Q: The target is a stress-response A/B barrel domain-containing protein from a eukaryote, possibly a single domain of it.

Target sequence: MGVLTRGVEFHHVAREVRCKWSMDDDKASLQAAQQLLAEHLAELKGVDGVVSVQRVVCGGCRDFKIITKVNADKFGAFEADGFAGEAAFLDKLGAVSGLSHVETQTYTLEDM

Starting minibinder, 82 residues: PSAEERFERLIDELREKYGKDMSEEEFESIRVYLKGFINASPKILRRAKERLEREGFNYDAYGEISPAGYLFLLEFFERFAN

Backbone model:
Amino acid sequence: MGVLTRGVEFHHVAREVRCKWSMDDDKASLQAAQQLLAEHLAELKGVDGVVSVQRVVCGGCRDFKIITKVNADKFGAFEADGFAGEAAFLDKLGAVSGLSHVETQTYTLEDM
Amino acid sequence: PSAEERFERLIDELREKYGKDMSEEEFESIRVYLKGFINASPKILRRAKERLEREGFNYDAYGEISPAGYLFLLEFFERFAN
């Protein structure tokens, strides 16, 4: 169990990959983002200690997010090993016309 | 000794060395982070140390760590690989 402060504990750490998609071309960039996720998904799910891989789509704000939730006592190795091929995945996202603002973030994530 | 025993002995030693300059919360979060490396190869431990040196203190998930926490991590990766 990790502790951020008294009363704020965590058992899981999440790695987020996110970007913006475009309404252009009948939302082709959103379809491409989903396809790239589908191709990467087995690599993410194969991580020792992964609890879930969630995909977020916001139709209005045009976010596309992938949230990989990992047991806190397995996250250090996941990070050190490069987040299961994340660099290559980010490069593929960056090459899609209509995707932008490719970013990553790490945070604790608990079901309440 | 088992990898888990080696881990616990090193963690205890580093807590003695750096713990007075760390909160209990910081120590517990560093300990849980380092548990992921109990069975890690020397190659993975070396990569972890190199990432720490390149990226610095900024552990978004665990918050900012103290200078003592940073030194704790560096010494762990150096010694646990050997």
């Amino acid at each position: 169990m990790g502790v951020l402060t008294r009363g704020v504990e965590f058992h899981h750490v999440a790695r987020e990959v996110r970007c913006k998609w475009s309404m252009d071309d009948d939302k082709a960039s959103l379809q491409a983002a989903q396809q790239l996720l589908a191709e990467h998904l087995a690599e993410l799910k194969g991580v020792d200690g992964v609890v879930s891989v969630q995909r977020v789509v916001c139709g209005g704000c045009r976010d596309f997010k992938i949230i990989t939730k990992v047991n806190a006592d397995k996250f250090g190795a996941f990070e050190a090993d490069g987040f299961a091929g994340e660099a290559a995945f980010l490069d593929k996202l960056g090459a899609v016309s209509g995707l932008s603002h490719v970013e990553t973030q790490t945070y604790t994530l608990e079901d309440m | 000794p088992s990898a888990e025993e080696r881990f616990e002995r090193l963690i205890d030693e580093l807590r003695e060395k750096y713990g007075k300059d760390m909160s209990e919360e910081e120590f517990e979060s560093i300990r849980v982070y380092l548990k992921g490396f109990i069975n890690a190869s020397p190659k993975i431990l070396r990569r972890a140390k190199e990432r720490l040196e390149r990226e610095g203190f900024n552990y978004d998930a665990y918050g900012e760590i103290s200078p003592a926490g940073y030194l704790f991590l560096l010494e762990f990766f150096e010694r646990f690989a050997n």

How does this design sit on the target?

A: Every structure and every effect on binding discussed here is computed, not measured. The binder's second helix runs from the target's N-terminal strand to a target helix. Binder E25 lies against target V3 and T5, and binder S29 hydrogen-bonds to the V3 backbone. Further along, binder V32, Y33, K35, G36 and F37 meet the target stretch from A72 to A80.

From the binder's third helix, I44 and R47 reach target D81, and R51 reaches target E79. A binder loop carrying D60, A61 and Y62 covers target F10, V13, F75, T106 and Y107. This design is the first reference, and any variant that improves on the reference takes its place.

Q: What does F37S do in the binder's second helix?

A: Predicted affinity is lower. The phenylalanine ring rests on target G76, A77 and A80, whereas serine finds no lasting contact. Binder Y33 gains packing against target E79, but binder I44 leaves target D81. Such small target residues probably need a broad, nonpolar partner to cover them.

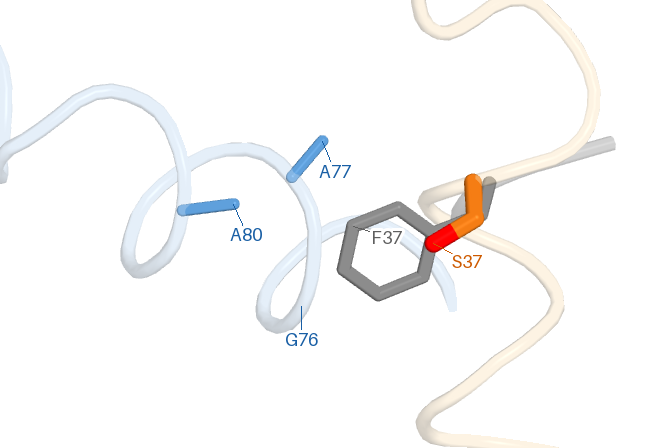
F37S beside target G76, A77 and A80, with the old side chain gray, the new one orange and target residues blue. Each close-up shows one of several predicted models, with close polar atoms joined by dashes; some don't hold up in repeat predictions, and the text doesn't count them.

Q: And G36N, next door?

A: It gives far lower predicted affinity. Glycine makes a backbone-to-backbone hydrogen bond with target D73, and the asparagine variant cannot be placed reliably. The backbones may approach too closely to admit this side chain.

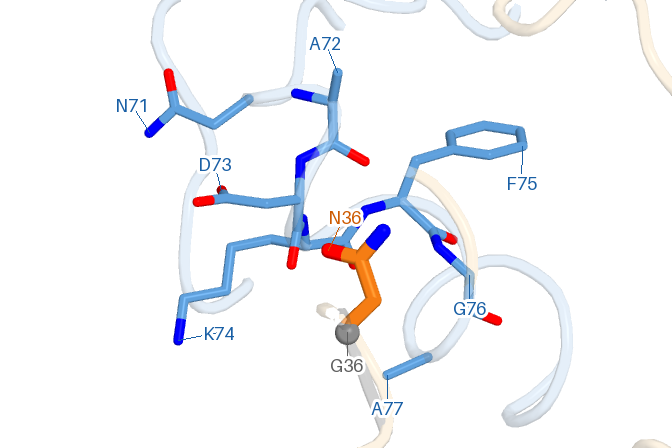
G36N laid onto the reference pose, near target N71 through A77.

Q: How does Y62E fare in the loop?

A: Predicted affinity is again far lower. Tyrosine nestles against target F10, V13 and F75, while glutamate yields no dependable binding arrangement. A negative charge is probably a poor substitute for a ring on this hydrophobic patch.

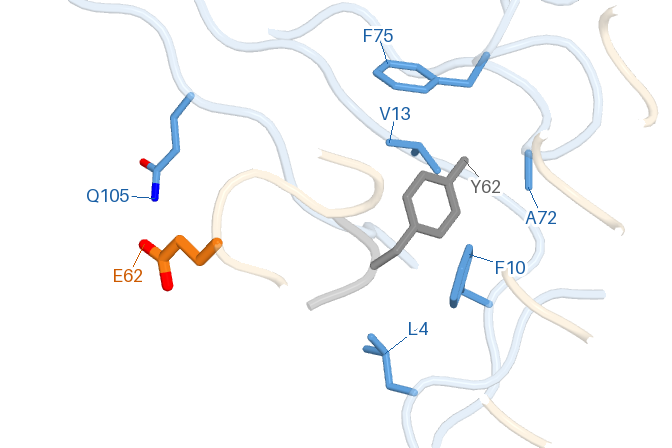
Y62E overlaid on the reference pose, with target residues including F10, V13 and F75.

Q: What about Y33W+A48W, spanning the second and third helices?

A: The pair has much lower predicted affinity, and its position on the target is uncertain. In the reference, binder Y33 lies on target G76 and hydrogen-bonds to target E79, while binder A48 grazes target A80. Tryptophan removes the hydroxyl at one site and adds bulk at both, so either replacement could be responsible.

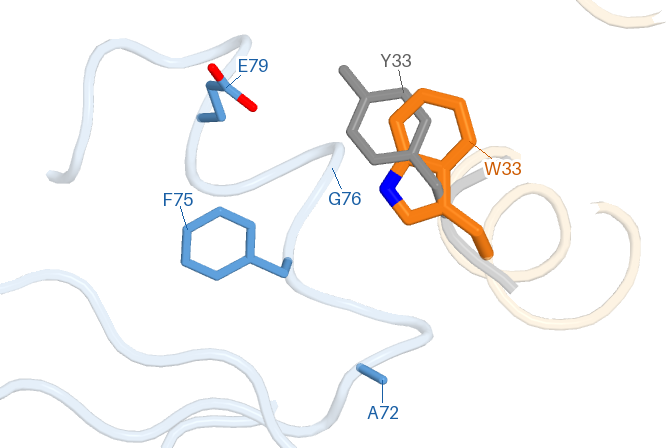
Y33W with target A72, F75, G76 and E79.

Q: What happens with K35A in the second helix?

A: Predicted affinity is higher, and this variant becomes the reference. Alanine touches target D73 just as lysine does, and binder Y62 loses its contact with target F75, so the contacts do not explain the gain. Alanine's preference for helices may contribute.

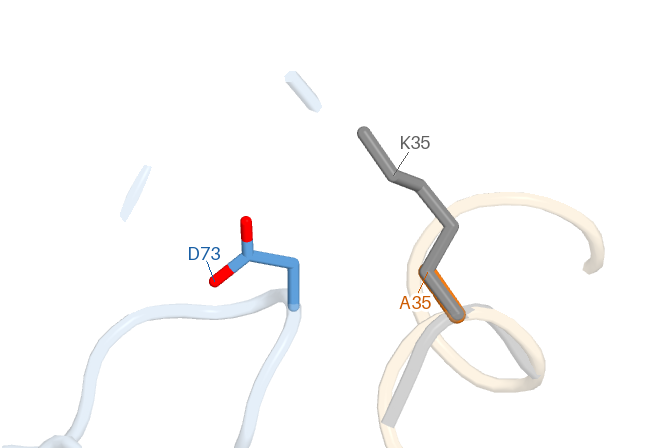
K35A next to target D73.

Q: From there, what does A35M+F37Y do?

A: It lowers predicted affinity. Methionine still meets target D73, and tyrosine keeps target G76 and A80 but loses A77. Binder I44 and R47 lose their packing and salt bridge, respectively, with target D81, and binder D60 leaves target T106. The larger side chains may shift the binder, though their effects cannot be separated.

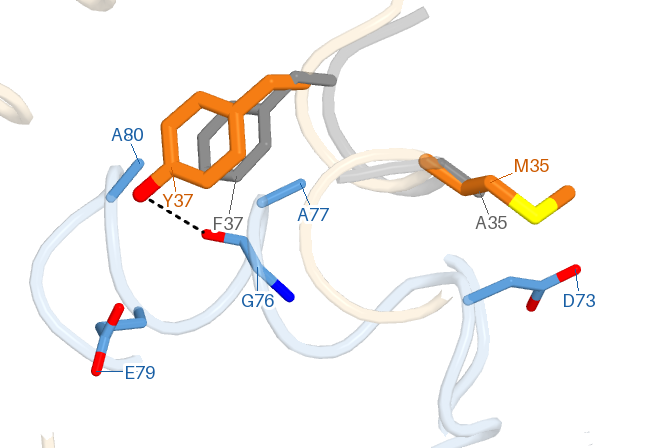
A35M+F37Y with target D73, G76, A77, E79 and A80.

Q: How about R51K in the third helix?

A: Here predicted affinity is lower. In the current reference, arginine both lies against target E79 and forms a salt bridge with it. Lysine keeps the contact without the bridge, suggesting that arginine's reach and broad charged group matter beyond the charge itself.

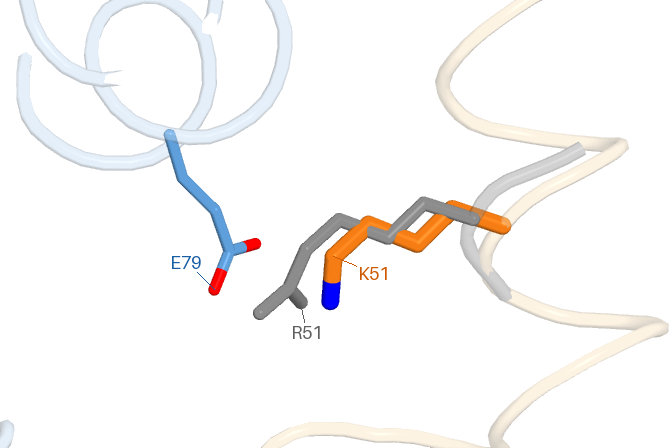
R51K facing target E79.

Q: And A35V+A61S, in the second helix and the loop?

A: Together they make predicted affinity far lower, with no trustworthy pose. Beforehand, binder A35 touches target D73, and binder A61 touches target V13 and Y107. Valine is less suited to helices, and serine brings a hydroxyl to a largely nonpolar spot. Either or both could matter.

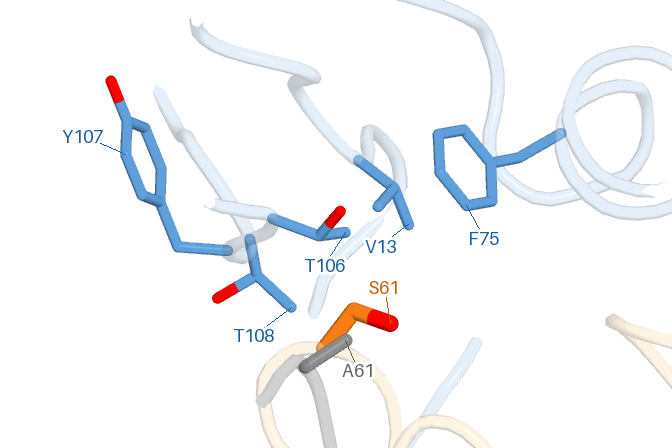
A61S among target V13, F75, T106, Y107 and T108.

Q: What does A48Y do by itself?

A: Predicted affinity is much lower. Alanine only brushes target A80, yet the tyrosine variant has no well-defined placement. A light contact need not mean spare room, and the ring may hold the two helices apart.

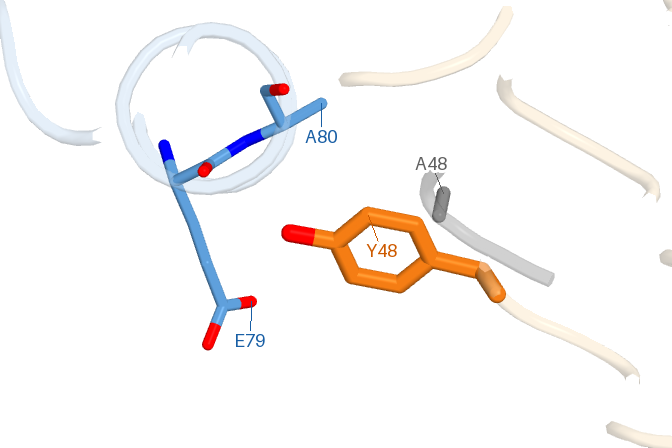
A48Y near target E79 and A80.

Q: What comes of R51Q?

A: Far lower predicted affinity. Neutral glutamine cannot reproduce arginine's salt bridge to target E79, and no convincing complex emerges. Alongside the milder loss with lysine, this suggests that positive charge helps here and that arginine presents it better.

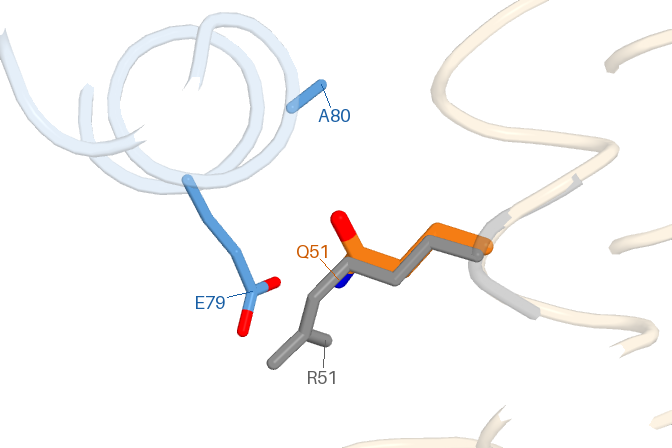
R51Q with target E79 and A80.

Q: Back in the second helix, how does Y33M compare?

A: Its predicted affinity is far lower, and its binding geometry is unresolved. Methionine has neither the flat ring that covers target G76 nor a hydroxyl to bond with target E79. Both features of tyrosine may count.

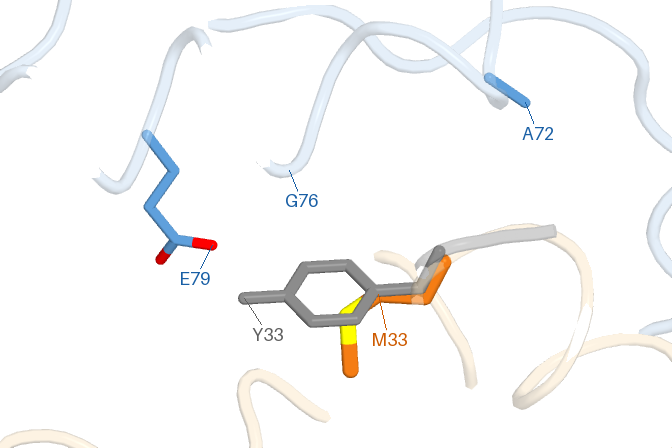
Y33M beside target A72, G76 and E79.

Q: What about A48K?

A: This too leaves predicted affinity much lower. Alanine's faint contact with target A80 gives way to a complex that cannot be modelled with confidence. Although target E79 is nearby, any attraction to lysine seems outweighed, plausibly by crowding, as with tyrosine.

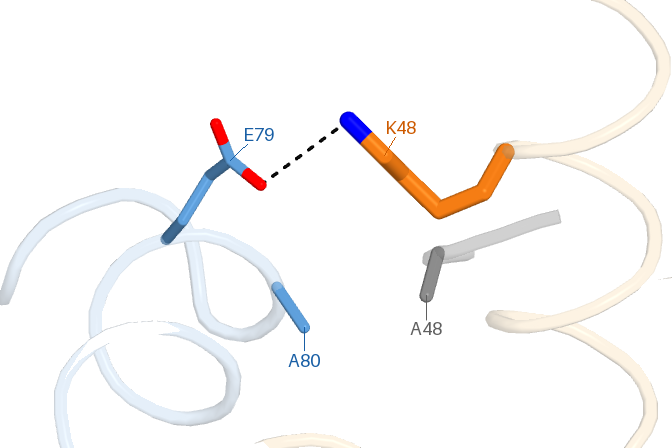
A48K near target E79 and A80.

Q: What is the effect of A61E in the loop?

A: Predicted affinity falls far below that of the reference. Alanine sits against target V13 and Y107, whereas the glutamate variant has no clear position on the target. A longer, charged side chain probably fits poorly in this largely nonpolar spot.

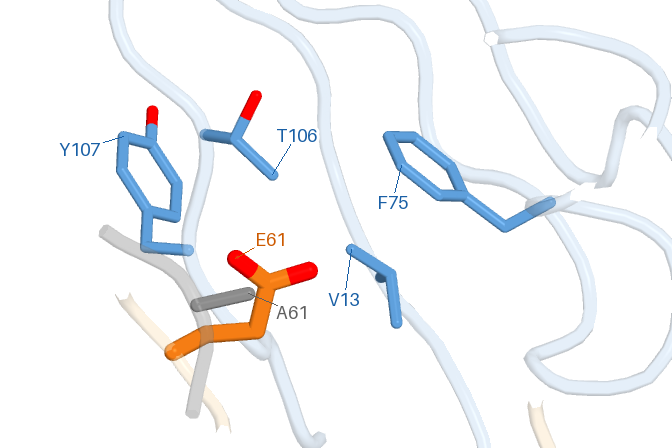
A61E among target V13, F75, T106 and Y107.

Q: And A48G, in the third helix?

A: Predicted affinity is higher, so A48G joins K35A in the reference. Glycine, like alanine, hardly meets target A80, and the changes appear elsewhere. Binder I44 gains contact with target A77, binder N58 with target E79 and binder Y62 with target V13, while binder D60 loses target T106. Removing the methyl group may let the binder settle closer, which fits the losses with larger residues.

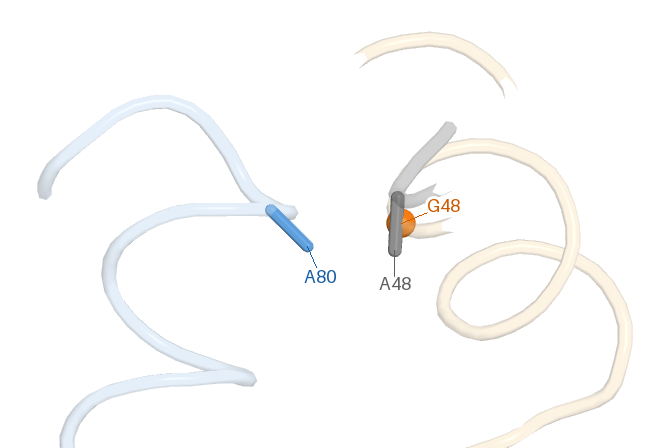
A48G next to target A80.

Q: What does A61H+Y62Q do in the loop?

A: The variant has lower predicted affinity. Histidine extends alanine's contacts with target V13 and Y107 to F10, F75, T106 and T108. Glutamine, however, only skims target V3, L4 and F10, giving up tyrosine's hydrophobic packing and its hydrogen bond, in this reference, to the target A72 backbone.

Elsewhere, binder Y33 gains target F75 and binder D60 regains target T106, while binder N58 loses target E79. Losing the tyrosine may outweigh the additions, but neither replacement is seen alone.

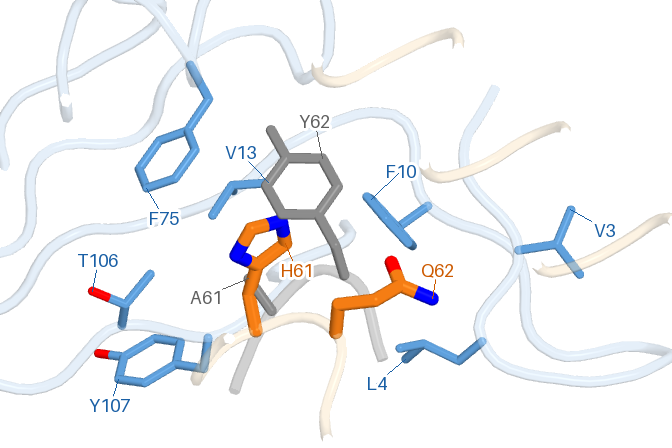
A61H+Y62Q with target residues including F10, V13, F75 and Y107.

Q: How does E28A+D60E fare, in the second helix and the loop?

A: Predicted affinity is higher, and both replacements enter the reference. Alanine keeps the contact that binder E28 makes with target V3. Where aspartate only grazes target T106 and Y107, the longer glutamate lies along target Q105 and T106 and hydrogen-bonds to the T106 backbone. Binder A61 also trades target V13 for T106. The added reach is a plausible cause, though E28A may share the credit.

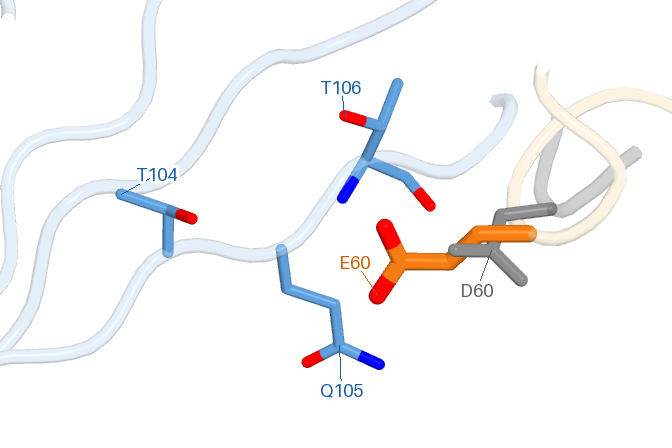
D60E alongside target T104, Q105 and T106.

Q: What about N58L in the same loop?

A: It lowers predicted affinity. Asparagine now hydrogen-bonds to target E79 and rests against target T106. Leucine cannot make that bond and holds no stable contact, so the site appears to prefer a side chain that can donate a hydrogen bond.

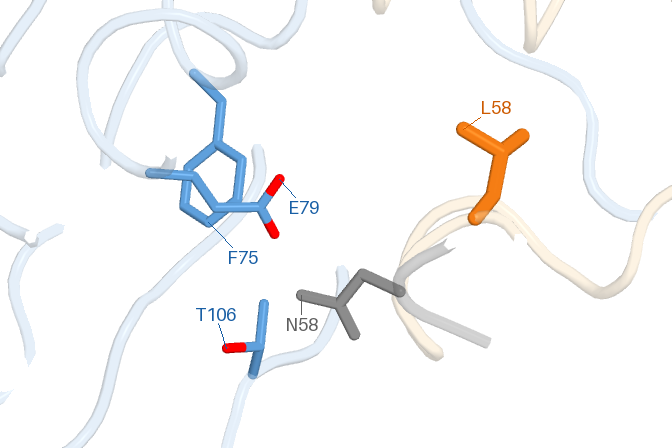
N58L with target F75, E79 and T106.

Q: And N58E?

A: Predicted affinity is lower here too. Glutamate keeps neither of asparagine's contacts, and binder Y62 loses target F75. Polarity alone seems insufficient: like leucine, glutamate lacks a side-chain hydrogen-bond donor, and target E79 may also repel it.

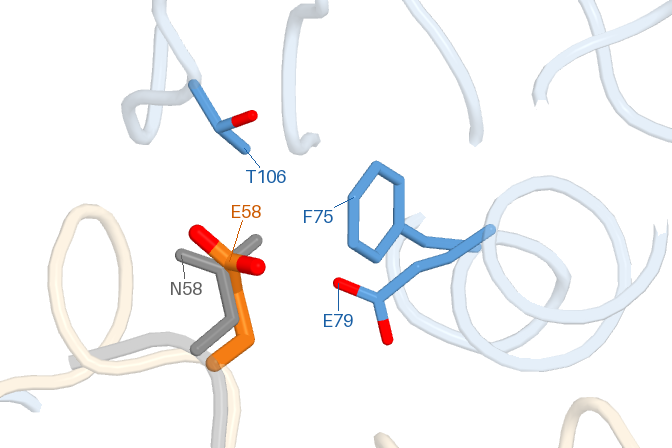
N58E with target F75, E79 and T106.

Q: What happens with E25L+A28S, early in the second helix?

A: The pair comes out lower in predicted affinity. Leucine retains glutamate's contacts with target V3 and T5, but serine only brushes target M1, G2 and V3, where alanine sits against V3. Binder S29 loses its hydrogen bond to the target V3 backbone, and binder V32 leaves target M1. This end of the helix seems to loosen, through either replacement or both.

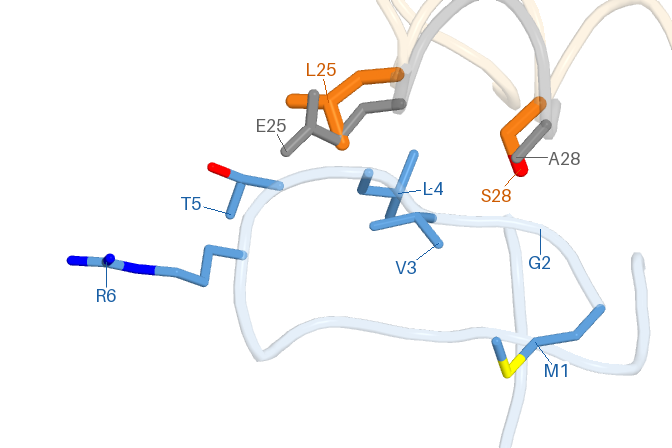
E25L+A28S along target M1 through R6.

Q: Which design is best overall?

A: The one carrying E28A+K35A+A48G+D60E. Its predicted affinity is far higher than the starting design's, and its interface is modelled with confidence.

Final sequence: PSAEERFERLIDELREKYGKDMSEEEFASIRVYLAGFINASPKILRRGKERLEREGFNYEAYGEISPAGYLFLLEFFERFAN

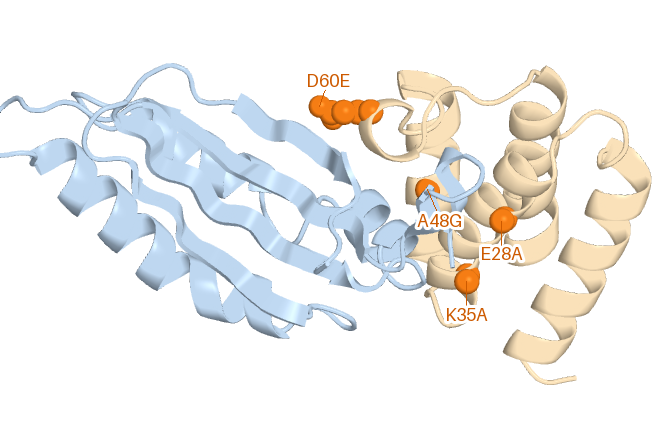
The whole final complex, with the target pale blue, the binder pale orange and side chains that differ from the start as orange spheres.

Q: So what does this target want from a binder?

A: The predictions favor a close fit around the target helix, with binder Y33 and F37 laying aromatic rings over its small residues, and glycine at binder positions 36 and 48. Binder Y62 covers the hydrophobic patch of target F10, V13 and F75. Alanine suits binder positions 35 and 61, and apparently 28, though that one changes only in pairs.

They also favor specific polar partners. Target E79 takes a salt bridge from binder R51 and hydrogen bonds from binder Y33 and N58, while target D81 pairs with binder R47. Binder S29 and E60 bond to the target backbone at V3 and T106.

On the binder, the predictions argue against bulk at 36 or 48, losing the rings at 33, 37 or 62, exchanging R51 for lysine or glutamine, removing the hydrogen-bond donor at 58, and placing a negative charge at 58, 61 or 62.